# Binding a strand edge on a lasso peptide B2 protein

An exposed β-strand edge poses a mixed chemical problem. Its backbone offers hydrogen bonds that water already satisfies, while the side chains around it range from oily to charged. A binder has to displace that water and suit both kinds of surface. Here the edge belongs to the lasso peptide biosynthesis B2 protein from Sphingomonas, and the binder is an 87-residue miniprotein.

Target sequence: MYFRLRDGLYHCQAGRRVIFLDLIHDRYFALPQACGSAFQKLVSRRGEGFDGAHEALSLLIGRGNLIETLVPDGSLSATVIHSVEIDHQARKLPTVHMPTLALALYWELIISIQLRSRALSAVIRRAAEIPSQSRLGSPATGSRLSRMVSAFEYTAFVFGRTNRCLARSLAMFSFCRARGVPVHFVIGVRSDPFAAHAWVQKDAVVLNDTAEQVNLYTPILVLE

Starting binder: MPKYEDDGDYLRVMFPLPNGDEVVFEFDKEKVTPEAIKEAEEIVKNSSEEELEEKLKEFSKRVGASKVMLFKDGVMSFYLPNFELRN

Modelled complex:
């Protein structure tokens, strides 16, 4: 007997708490200690049930978050991404590439509108479905990335920076994806105090924030 | 019966519920209005158990720069508009 997570649930261990992100219901929740311990045991067993699992996980089963199944699947796998080691320090006074800035402004505007008018799950799904341009063997990929990252430093003069990590990060991810530059959009959480943050990274490099800041958080959702 | 707590940049308003449950609102002190606090009180006072979570979620989306937490039956749920970050 195996268990799987309902679609739209993501999880991580943040400090002493197991935290879930429920994209469908647009909320986070933290498990009580005993249920969290049982859940991590289930994760380590790749979804295989154990004696007492139904009682220990009754909160998740009763809410429909865990579903019994006959075969294992990968829904319980923890999020895996490179630990952030360094940040992309934009050049002081970078040269503004005006066409890139115009596109960055467009993407941040459209993402901001979507976040106000649509469910988070729909915005994230649309970003993940953006057709990616293939640029095989292009030596300009690093230069293009640098211009896109720098452009978002300037969009802050139009849209502001406060309370915008989600919009800015989804816009940067979406722009990079549309231009064929592979990056990861990350949502991270912490439990002391409970908070969430969003950023964009490539390998071990955070592109739109400091390594110090993002390392306060544990990744819970990653888009590629 | 709410309890107020000043946390530097934030005003925390805590509403006890039956059975040891609790609702906690954190507001940005520079943006919070008396109307927002009054609305928070009305939601907690007047909502049934079935509708409370949805009203809290809708409130958190509309009243920006706030964090809403619901402690119920041993589960802490929280609603974070725009993933606000403390710097």
């Amino acid at each position: 007997m195996y268990f799987r997570l309902r679609d739209g649930l993501y999880h991580c261990q943040a400090g002493r708490r197991v935290i879930f992100l429920d994209l469908i219901h647009d909320r986070y929740f933290a498990l009580p200690q005993a249920c969290g311990s049982a859940f991590q045991k289930l994760v380590s067993r790749r979804g295989e049930g154990f004696d007492g699992a139904h009682e220990a996980l009754s909160l998740l089963i009763g809410r429909g978050n865990l579903i019994e199944t006959l075969v294992p699947d990968g829904s319980l796998s923890a999020t895996v991404i490179h630990s952030v080691e360094i940040d992309h320090q934009a050049r002081k006074l970078p040269t503004v590439h005006m066409p890139t800035l115009a596109l960055a402004l467009y993407w941040e505007l459209i993402i901001s509108i979507q976040l106000r008018s649509r469910a988070l799950s729909a915005v994230i799904r649309r970003a993940a479905e953006i057709p990616s341009q293939s640029r095989l063997g292009s030596p300009a990929t690093g230069s293009r990335l640098s211009r896109m990252v720098s452009a978002f430093e300037y969009t802050a003069f139009v849209f502001g920076r406060t309370n915008r990590c989600l919009a800015r990060s989804l816009a940067m991810f979406s722009f990079c994806r549309a231009r064929g530059v592979p990056v990861h959009f990350v949502i991270g959480v912490r439990s002391d105090p409970f908070a969430a943050h969003a950023w964009v990274q490539k390998d071990a490099v955070v592109l739109n924030d400091t390594a110090e800041q993002v390392n306060l958080y544990t990744p819970i959702l990653v888009l590629e | 019966m709410p309890k107020y707590e000043d946390d530097g940049d934030y005003l925390r308003v805590m509403f006890p519920l039956p059975n040891g449950d609790e609702v906690v609102f954190e507001f940005d002190k520079e943006k919070v209005t008396p109307e927002a606090i009054k609305e928070a009180e009305e939601i907690v006072k007047n909502s049934s158990e079935e509708e409370l979570e949805e009203k809290l979620k809708e409130f958190s989306k509309r009243v920006g720069a706030s964090k809403v937490m619901l402690f119920k039956d041993g589960v802490m749920s929280f609603y974070l508009p725009n993933f606000e970050l403390r710097n």

All structures and outcomes here are computed, by comparing modelled complexes, and none is measured. Each candidate is judged against the parent, the best design up to that point.

At the start, the binder's fifth strand pairs with the target's strand from Asp26 to Ala30. The binder's second helix lies near the target's His25 and Arg27, and its tail extends toward the target's Leu166 and Ala196.

## The paired strand and the tail

Does the Y79Q candidate bind more tightly or more loosely than the parent?

Prediction: Far more loosely. The binder's Tyr79, in the fifth strand, rests against the target's Arg27, and with glutamine there the complex cannot be modelled reliably. An aromatic ring gives arginine a broad face to lie on, which a flexible amide probably cannot replace.

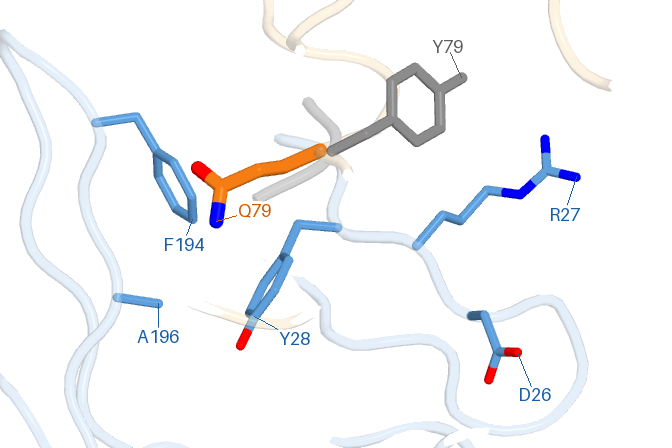
Y79Q near the target's Asp26, Arg27 and Tyr28, with the old side chain gray, the new one orange and target residues blue. Dashes in these pictures mark polar contacts in a single prediction; the description keeps to bonds found in a majority of the models.

Would L85I compromise the binder's hold?

Prediction: Unlikely; the hold stays about the same. In the tail, Leu85 lies against the target's His197, whereas isoleucine only grazes the target's Asn163, which the binder's Glu84 no longer contacts. These tail contacts seem to contribute little.

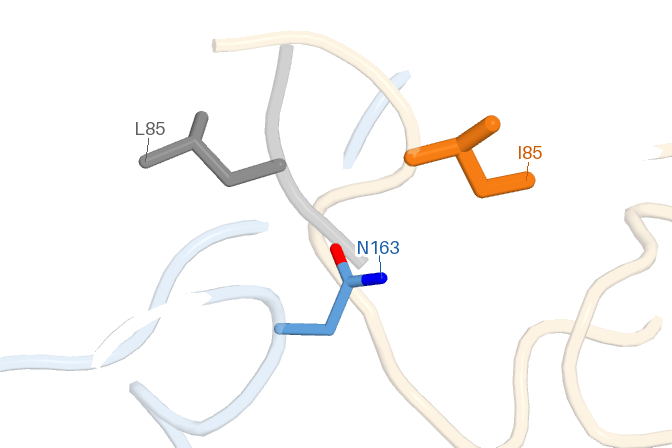
L85I beside the target's Asn163, with the old binder superimposed on the new pose.

What is E53M+M76P likely to do to binding?

Prediction: Diminish it greatly, leaving no dependable model of the complex. Glu53, in the binder's second helix, forms a salt bridge with the target's Arg27, and Met76 makes a backbone hydrogen bond with the target's Ala30. Methionine removes the charge, while proline lacks an amide hydrogen and fits poorly in a paired strand. Either could be responsible.

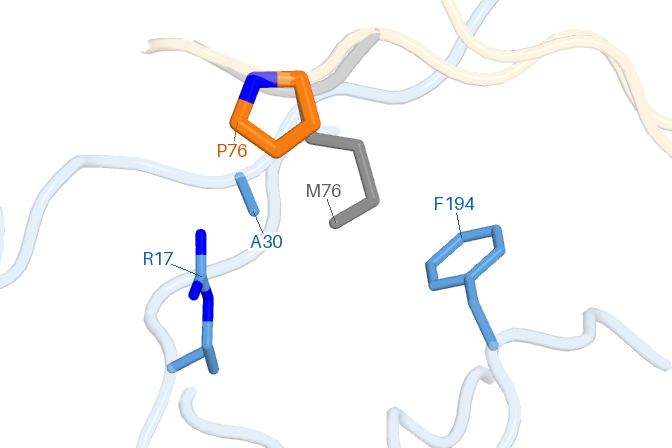
M76P with the target's Arg17, Ala30 and Phe194.

Should S77K+N82D keep, gain or lose binding?

Prediction: Lose it heavily, with no convincing bound arrangement. The binder's Ser77 brushes the target's Arg27, Tyr28 and Phe29, and its Asn82, in the tail, brushes the target's Asn163 and Leu166. Neither has much contact to lose, so the new charges may be at fault, for instance lysine next to Arg27. The pair does not separate the two.

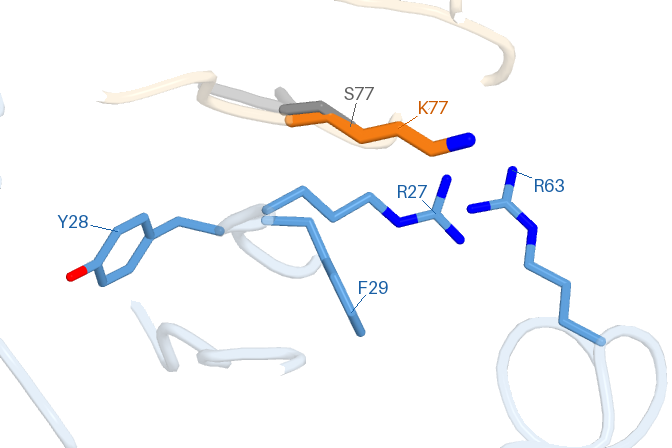
S77K among the target's Arg27, Tyr28, Phe29 and Arg63.

Is the grip of M76F+Y79E tighter or looser than the parent's?

Prediction: Much looser, and the binder's placement becomes uncertain. Phenylalanine could in principle retain the backbone bond from Met76 to the target's Ala30, and glutamate could pair with the target's Arg27. However, the Tyr79 ring is gone again. Given Y79Q, that is a plausible cause, although M76F may contribute.

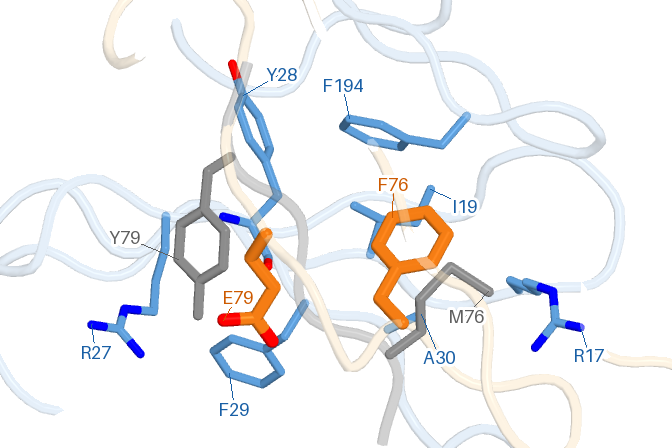
M76F+Y79E along the target's Arg27 to Ala30, with Ile19 and Phe194.

Is V75F likely to weaken the hold?

Prediction: No, it stays much as it is. Val75, in the binder's fifth strand, touches the target's Phe29 and Leu59. Phenylalanine keeps both and also reaches the target's Leu31, Leu60 and Arg63. The patch evidently has room for a ring, but the wider contact brings no advantage, and the parent keeps valine.

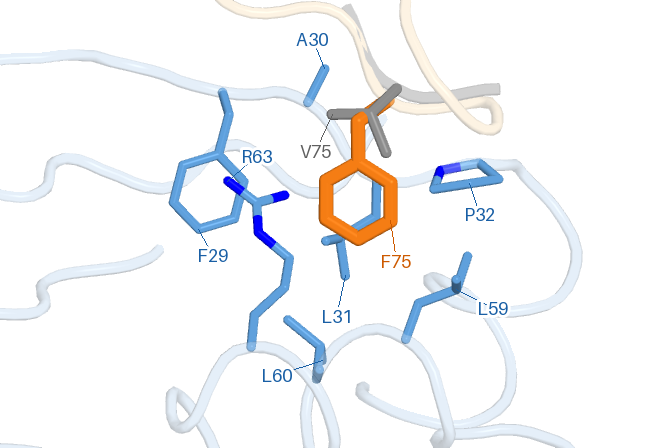
V75F with the target's Phe29, Leu31, Leu59, Leu60 and Arg63.

How is F78Q likely to affect binding?

Prediction: It plainly reduces it. The binder's Phe78 bonds through its backbone to the target's Tyr28 and sets its ring against the target's Tyr28 and Phe194. Glutamine retains the bond and the Phe194 contact but loses the side-chain packing with Tyr28. The binder's Lys57 also releases the backbone of the target's His25. New contacts, including a backbone bond from the binder's Leu80 to the target's Asp26, do not compensate, suggesting that this aromatic corner prefers a ring.

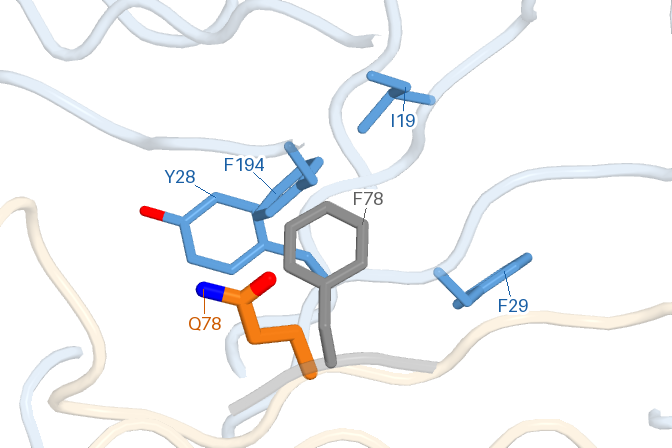
F78Q with the target's Ile19, Tyr28, Phe29 and Phe194.

Is S77F expected to keep, gain or lose binding?

Prediction: Gain it, clearly. Where serine hardly meets the target, phenylalanine nestles against the target's Arg27, Phe29 and Arg63. The binder's Asp73 also gains a salt bridge with Arg63. The ring probably fills an underused space whose aromatic and arginine walls suit a flat side chain. S77F joins the parent.

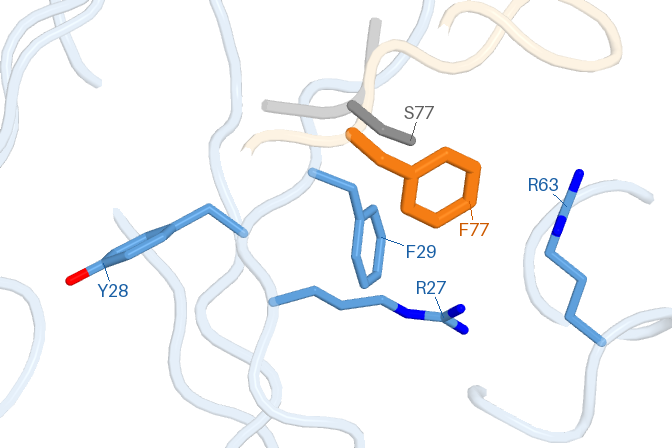
S77F with the target's Arg27, Tyr28, Phe29 and Arg63.

## The tail and its neighbours

Does F83I make binding tighter or looser?

Prediction: Neither; it binds about as well. In this parent, the tail's Phe83 leans on the target's Ala196. Isoleucine touches that residue plus the target's Leu166 and Ile187, as phenylalanine does in the starting design. Either hydrophobic shape appears acceptable, and Phe83 stays.

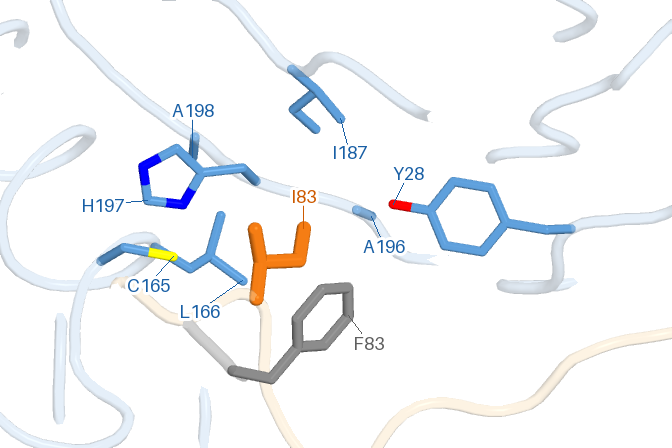
F83I with the target's Leu166, Ile187 and Ala196.

Would P81M undermine the hold?

Prediction: Probably not; it hardly changes. Pro81, just past the binder's fifth strand, skims the target's Leu166. Methionine reaches the target's Leu120, but the binder's Leu80 loses contact with the target's Tyr28. The gain and loss may cancel, and the parent is unchanged.

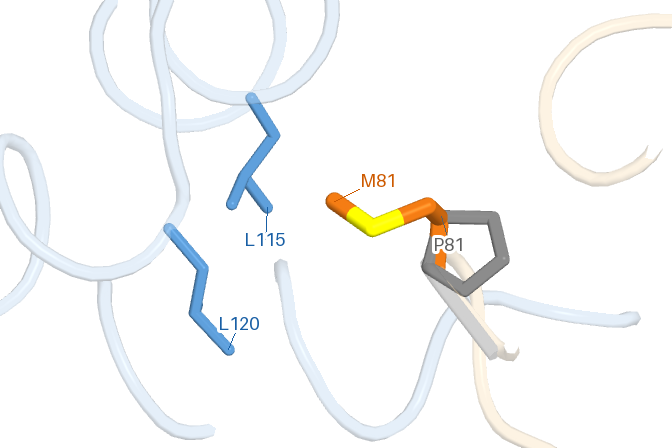
P81M near the target's Leu115 and Leu120.

What should F78Y+L85S do to binding?

Prediction: Enhance it appreciably. Tyr78 preserves the backbone bond to the target's Tyr28 and the ring contacts with Tyr28 and Phe194, though it gives up the target's Phe29 and Ala30. Leu85 only brushes the target's His197 in this parent, and serine lies lightly along that residue and the target's Arg161 to Cys165.

Nearby, the binder's Glu84 gains a salt bridge with the target's Arg190 and contact with Ala195, and its Phe83 reaches the target's Ala198, while the Asp73 salt bridge disappears. A small polar residue may let the tail settle better, but neither mutation is tested alone. Both are carried forward.

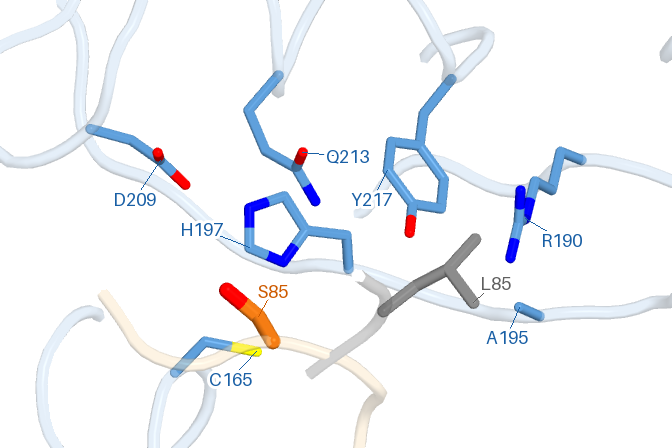
L85S with the target's Cys165, Arg190, Ala195 and His197.

Will L56F+V75I keep, gain or lose binding?

Prediction: It makes a clear gain. Ile75 adds the target's Arg63 to valine's contacts with Phe29 and Leu59. Position 56, in the binder's second helix, has no lasting contact with the target before or after. The binder's Glu53 packs less against the target's Arg27, and its Lys61 loses a hydrogen bond to the backbone of the target's Arg118.

Since V75F also reaches Arg63 without benefit, that contact alone is a weak explanation. Isoleucine's fit or a change within the binder could matter. Both mutations enter the parent.

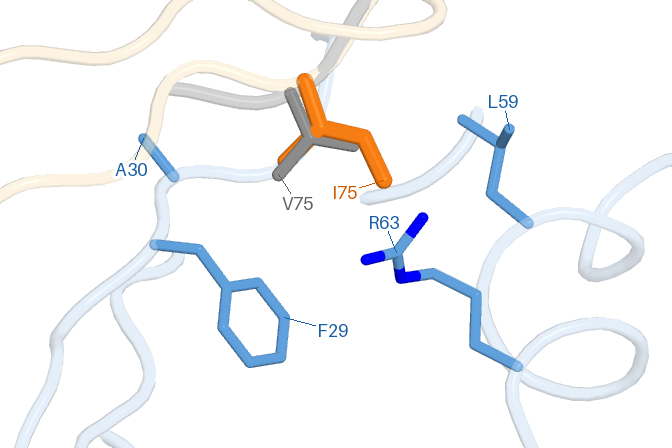
V75I with the target's Phe29, Ala30, Leu59 and Arg63.

Is V32I+F83G a tighter or a looser binder than the parent?

Prediction: Neither; the two are comparable. Binder loop position 32 makes no regular target contact with either side chain. Phe83 by now sits among the target's Cys165, Leu166, Ile187 and Ala196 to Ala198, whereas glycine merely grazes Leu166. The binder repositions, with its Glu84 trading the target's Arg190 and Ala195 for Asn163, and its Tyr79 moving from the target's Arg27 to Asp26. The contacts do not explain why losing so much costs so little. The parent stands.

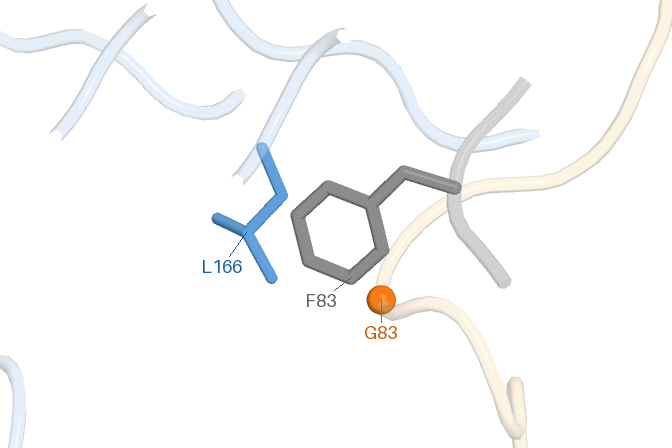
F83G beside the target's Leu166, with the old binder overlaid on the new pose.

## The strand, helix and tail together

Would F77Y+N82R compromise the hold?

Prediction: Yes, noticeably. Tyr77 still lies against the target's Arg27 and Phe29, but meets Arg63 through a hydrogen bond instead of packing. Arg82 leaves the target's Asn163 for a salt bridge with Asp26 and a hydrogen bond to the Leu115 backbone. The binder's Lys61 loses its own bond to that backbone, and its Phe83 draws away from the target's His197 and Ala198. The new polar contacts may come at the expense of existing ones, though the cost cannot be assigned to one mutation.

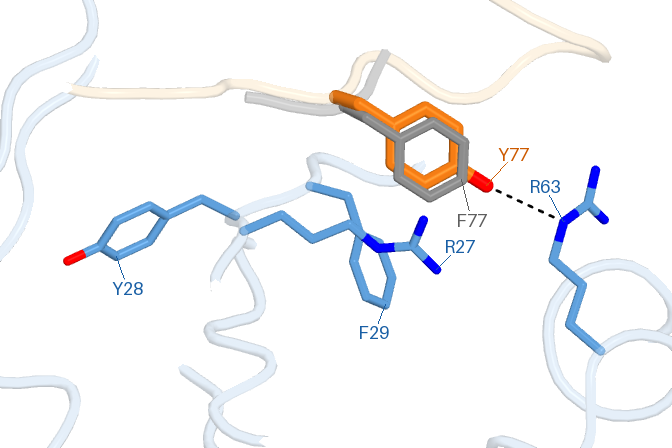
F77Y with the target's Arg27, Tyr28, Phe29 and Arg63.

What effect is E53Q+I75K likely to have?

Prediction: A severe loss of binding, with no trustworthy model of the complex. Glutamine cannot make the salt bridge from Glu53 to the target's Arg27. Lysine puts a positive charge where Ile75 meets the target's oily Phe29 and Leu59, beside the like charge of Arg63. Both are plausible causes.

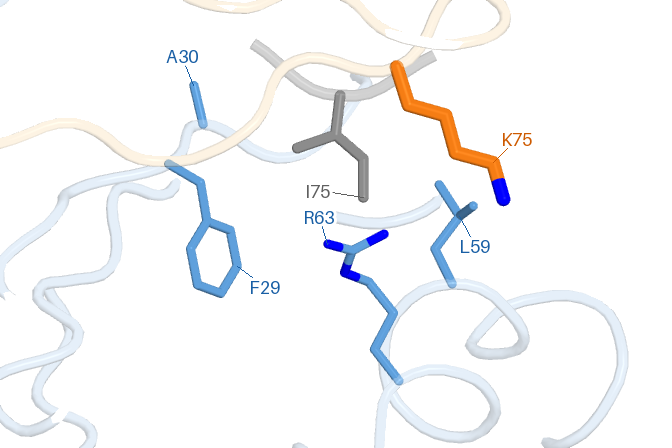
I75K, superimposed on the earlier design's pose, with the target's Phe29, Leu59 and Arg63.

Can E53D+N87D be expected to keep, gain or lose binding?

Prediction: Lose a great deal, although both changes look mild. Asp53 maintains the salt bridge with the target's Arg27. At the binder's C-terminus, Asn87 hydrogen-bonds to the target's Asp209, whereas aspartate abandons it and only skirts the target's Arg161 and Thr162, perhaps because the two acids repel. The binder's Lys61 also loses its bond to the target's Leu115. New contacts with the target's Asp26 and Cys165 do not make up the difference, and neither mutation is isolated.

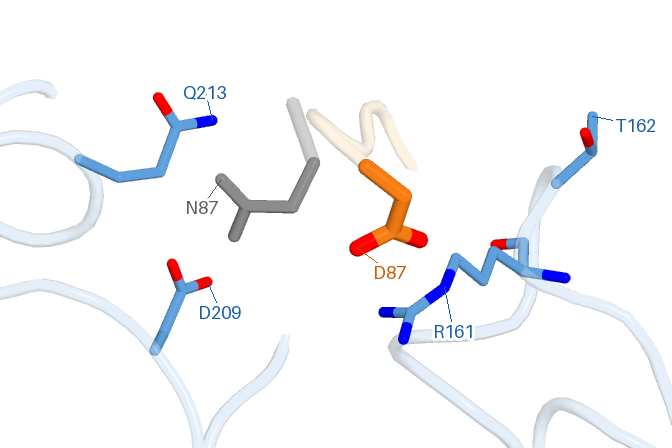
N87D with the target's Arg161, Thr162, Asp209 and Gln213.

Does G74A+Y79M attach more tightly or more loosely?

Prediction: Far more loosely, without a credible bound structure. Gly74, in the loop before the binder's fifth strand, lightly touches the target's Pro32, and alanine might strain that turn. Methionine removes the ring that rests on the target's Arg27. This fits the earlier replacements of Tyr79, though G74A could share the responsibility.

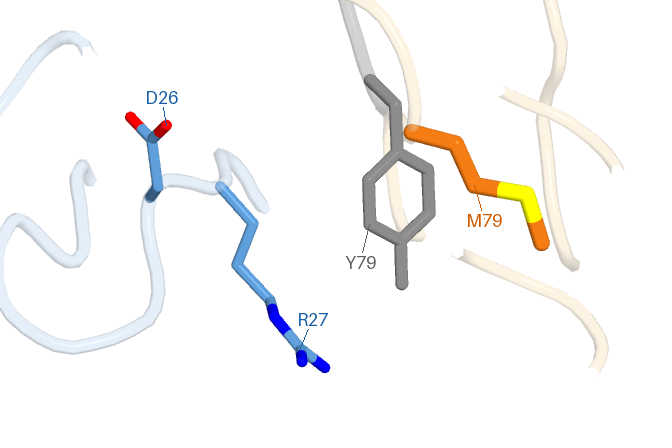
Y79M beside the target's Asp26 and Arg27.

Is I75M+F83L likely to loosen the hold?

Prediction: Yes, distinctly. Met75 touches the same target residues as isoleucine: Phe29, Leu59 and Arg63. Leu83 keeps the target's Leu166, Ala196 and Ala198 but loses Cys165, Ile187 and His197, and the binder's Glu84 parts from the target's Ala195 and Tyr217. Because isoleucine and glycine are tolerated at position 83 in other candidates, a smaller side chain is not sufficient explanation. Methionine's flexibility or the disturbed tail may contribute.

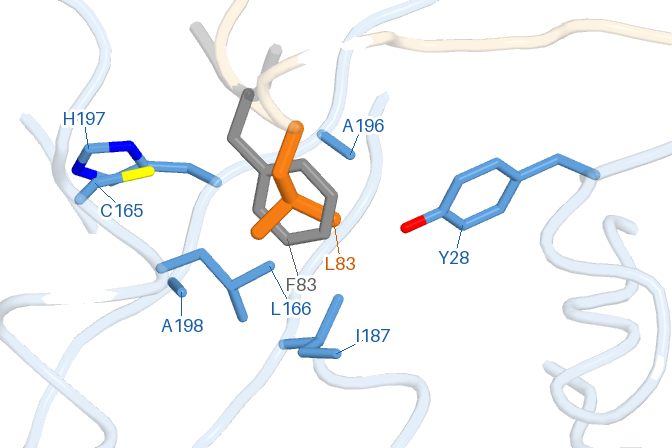
F83L with the target's Cys165, Leu166, Ile187 and Ala196 to Ala198.

## What this target asks of a binder

The best design carries L56F+V75I+S77F+F78Y+L85S. It is predicted to bind far better than the starting binder, and its interface is modelled with confidence.

Final binder: MPKYEDDGDYLRVMFPLPNGDEVVFEFDKEKVTPEAIKEAEEIVKNSSEEELEEKFKEFSKRVGASKVMLFKDGIMFYYLPNFESRN

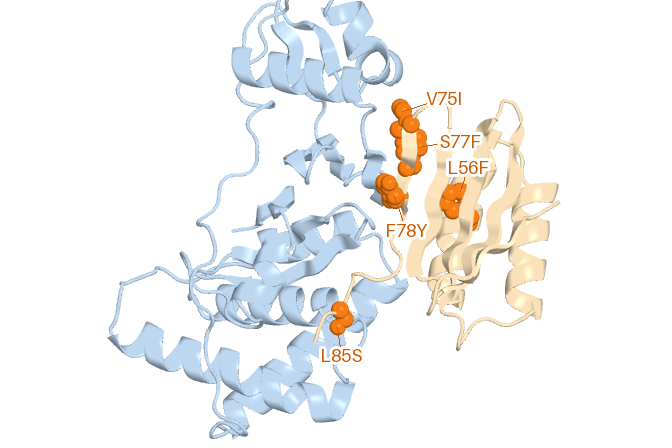
The final complex, with the target pale blue, the binder pale orange and the side chains that differ from the start as orange spheres.

The predictions favor a paired strand, with binder positions 76 and 78 bonding to the backbone of the target's Ala30 and Tyr28, and a run of aromatic side chains along it. Phenylalanine at 77 fits among the target's Arg27, Phe29 and Arg63, a ring at 78 meets Tyr28 and Phe194, and tyrosine at 79 covers Arg27. Position 75 suits a hydrophobic residue, with isoleucine in the best design.

Around this core, the predictions favor retaining the binder's Glu53 opposite the target's Arg27 and its Asn87 opposite Asp209, although both are changed only in pairs. In the tail, serine at 85 accompanies a salt bridge from Glu84 to the target's Arg190, while position 83 is more forgiving than its extensive contacts suggest.

The clearest thing to avoid is losing the ring at 78 or 79. Proline in the paired strand and lysine at 75 or 77 are also suspect, on the evidence of double mutations. Extra contacts alone do not reliably improve predicted binding.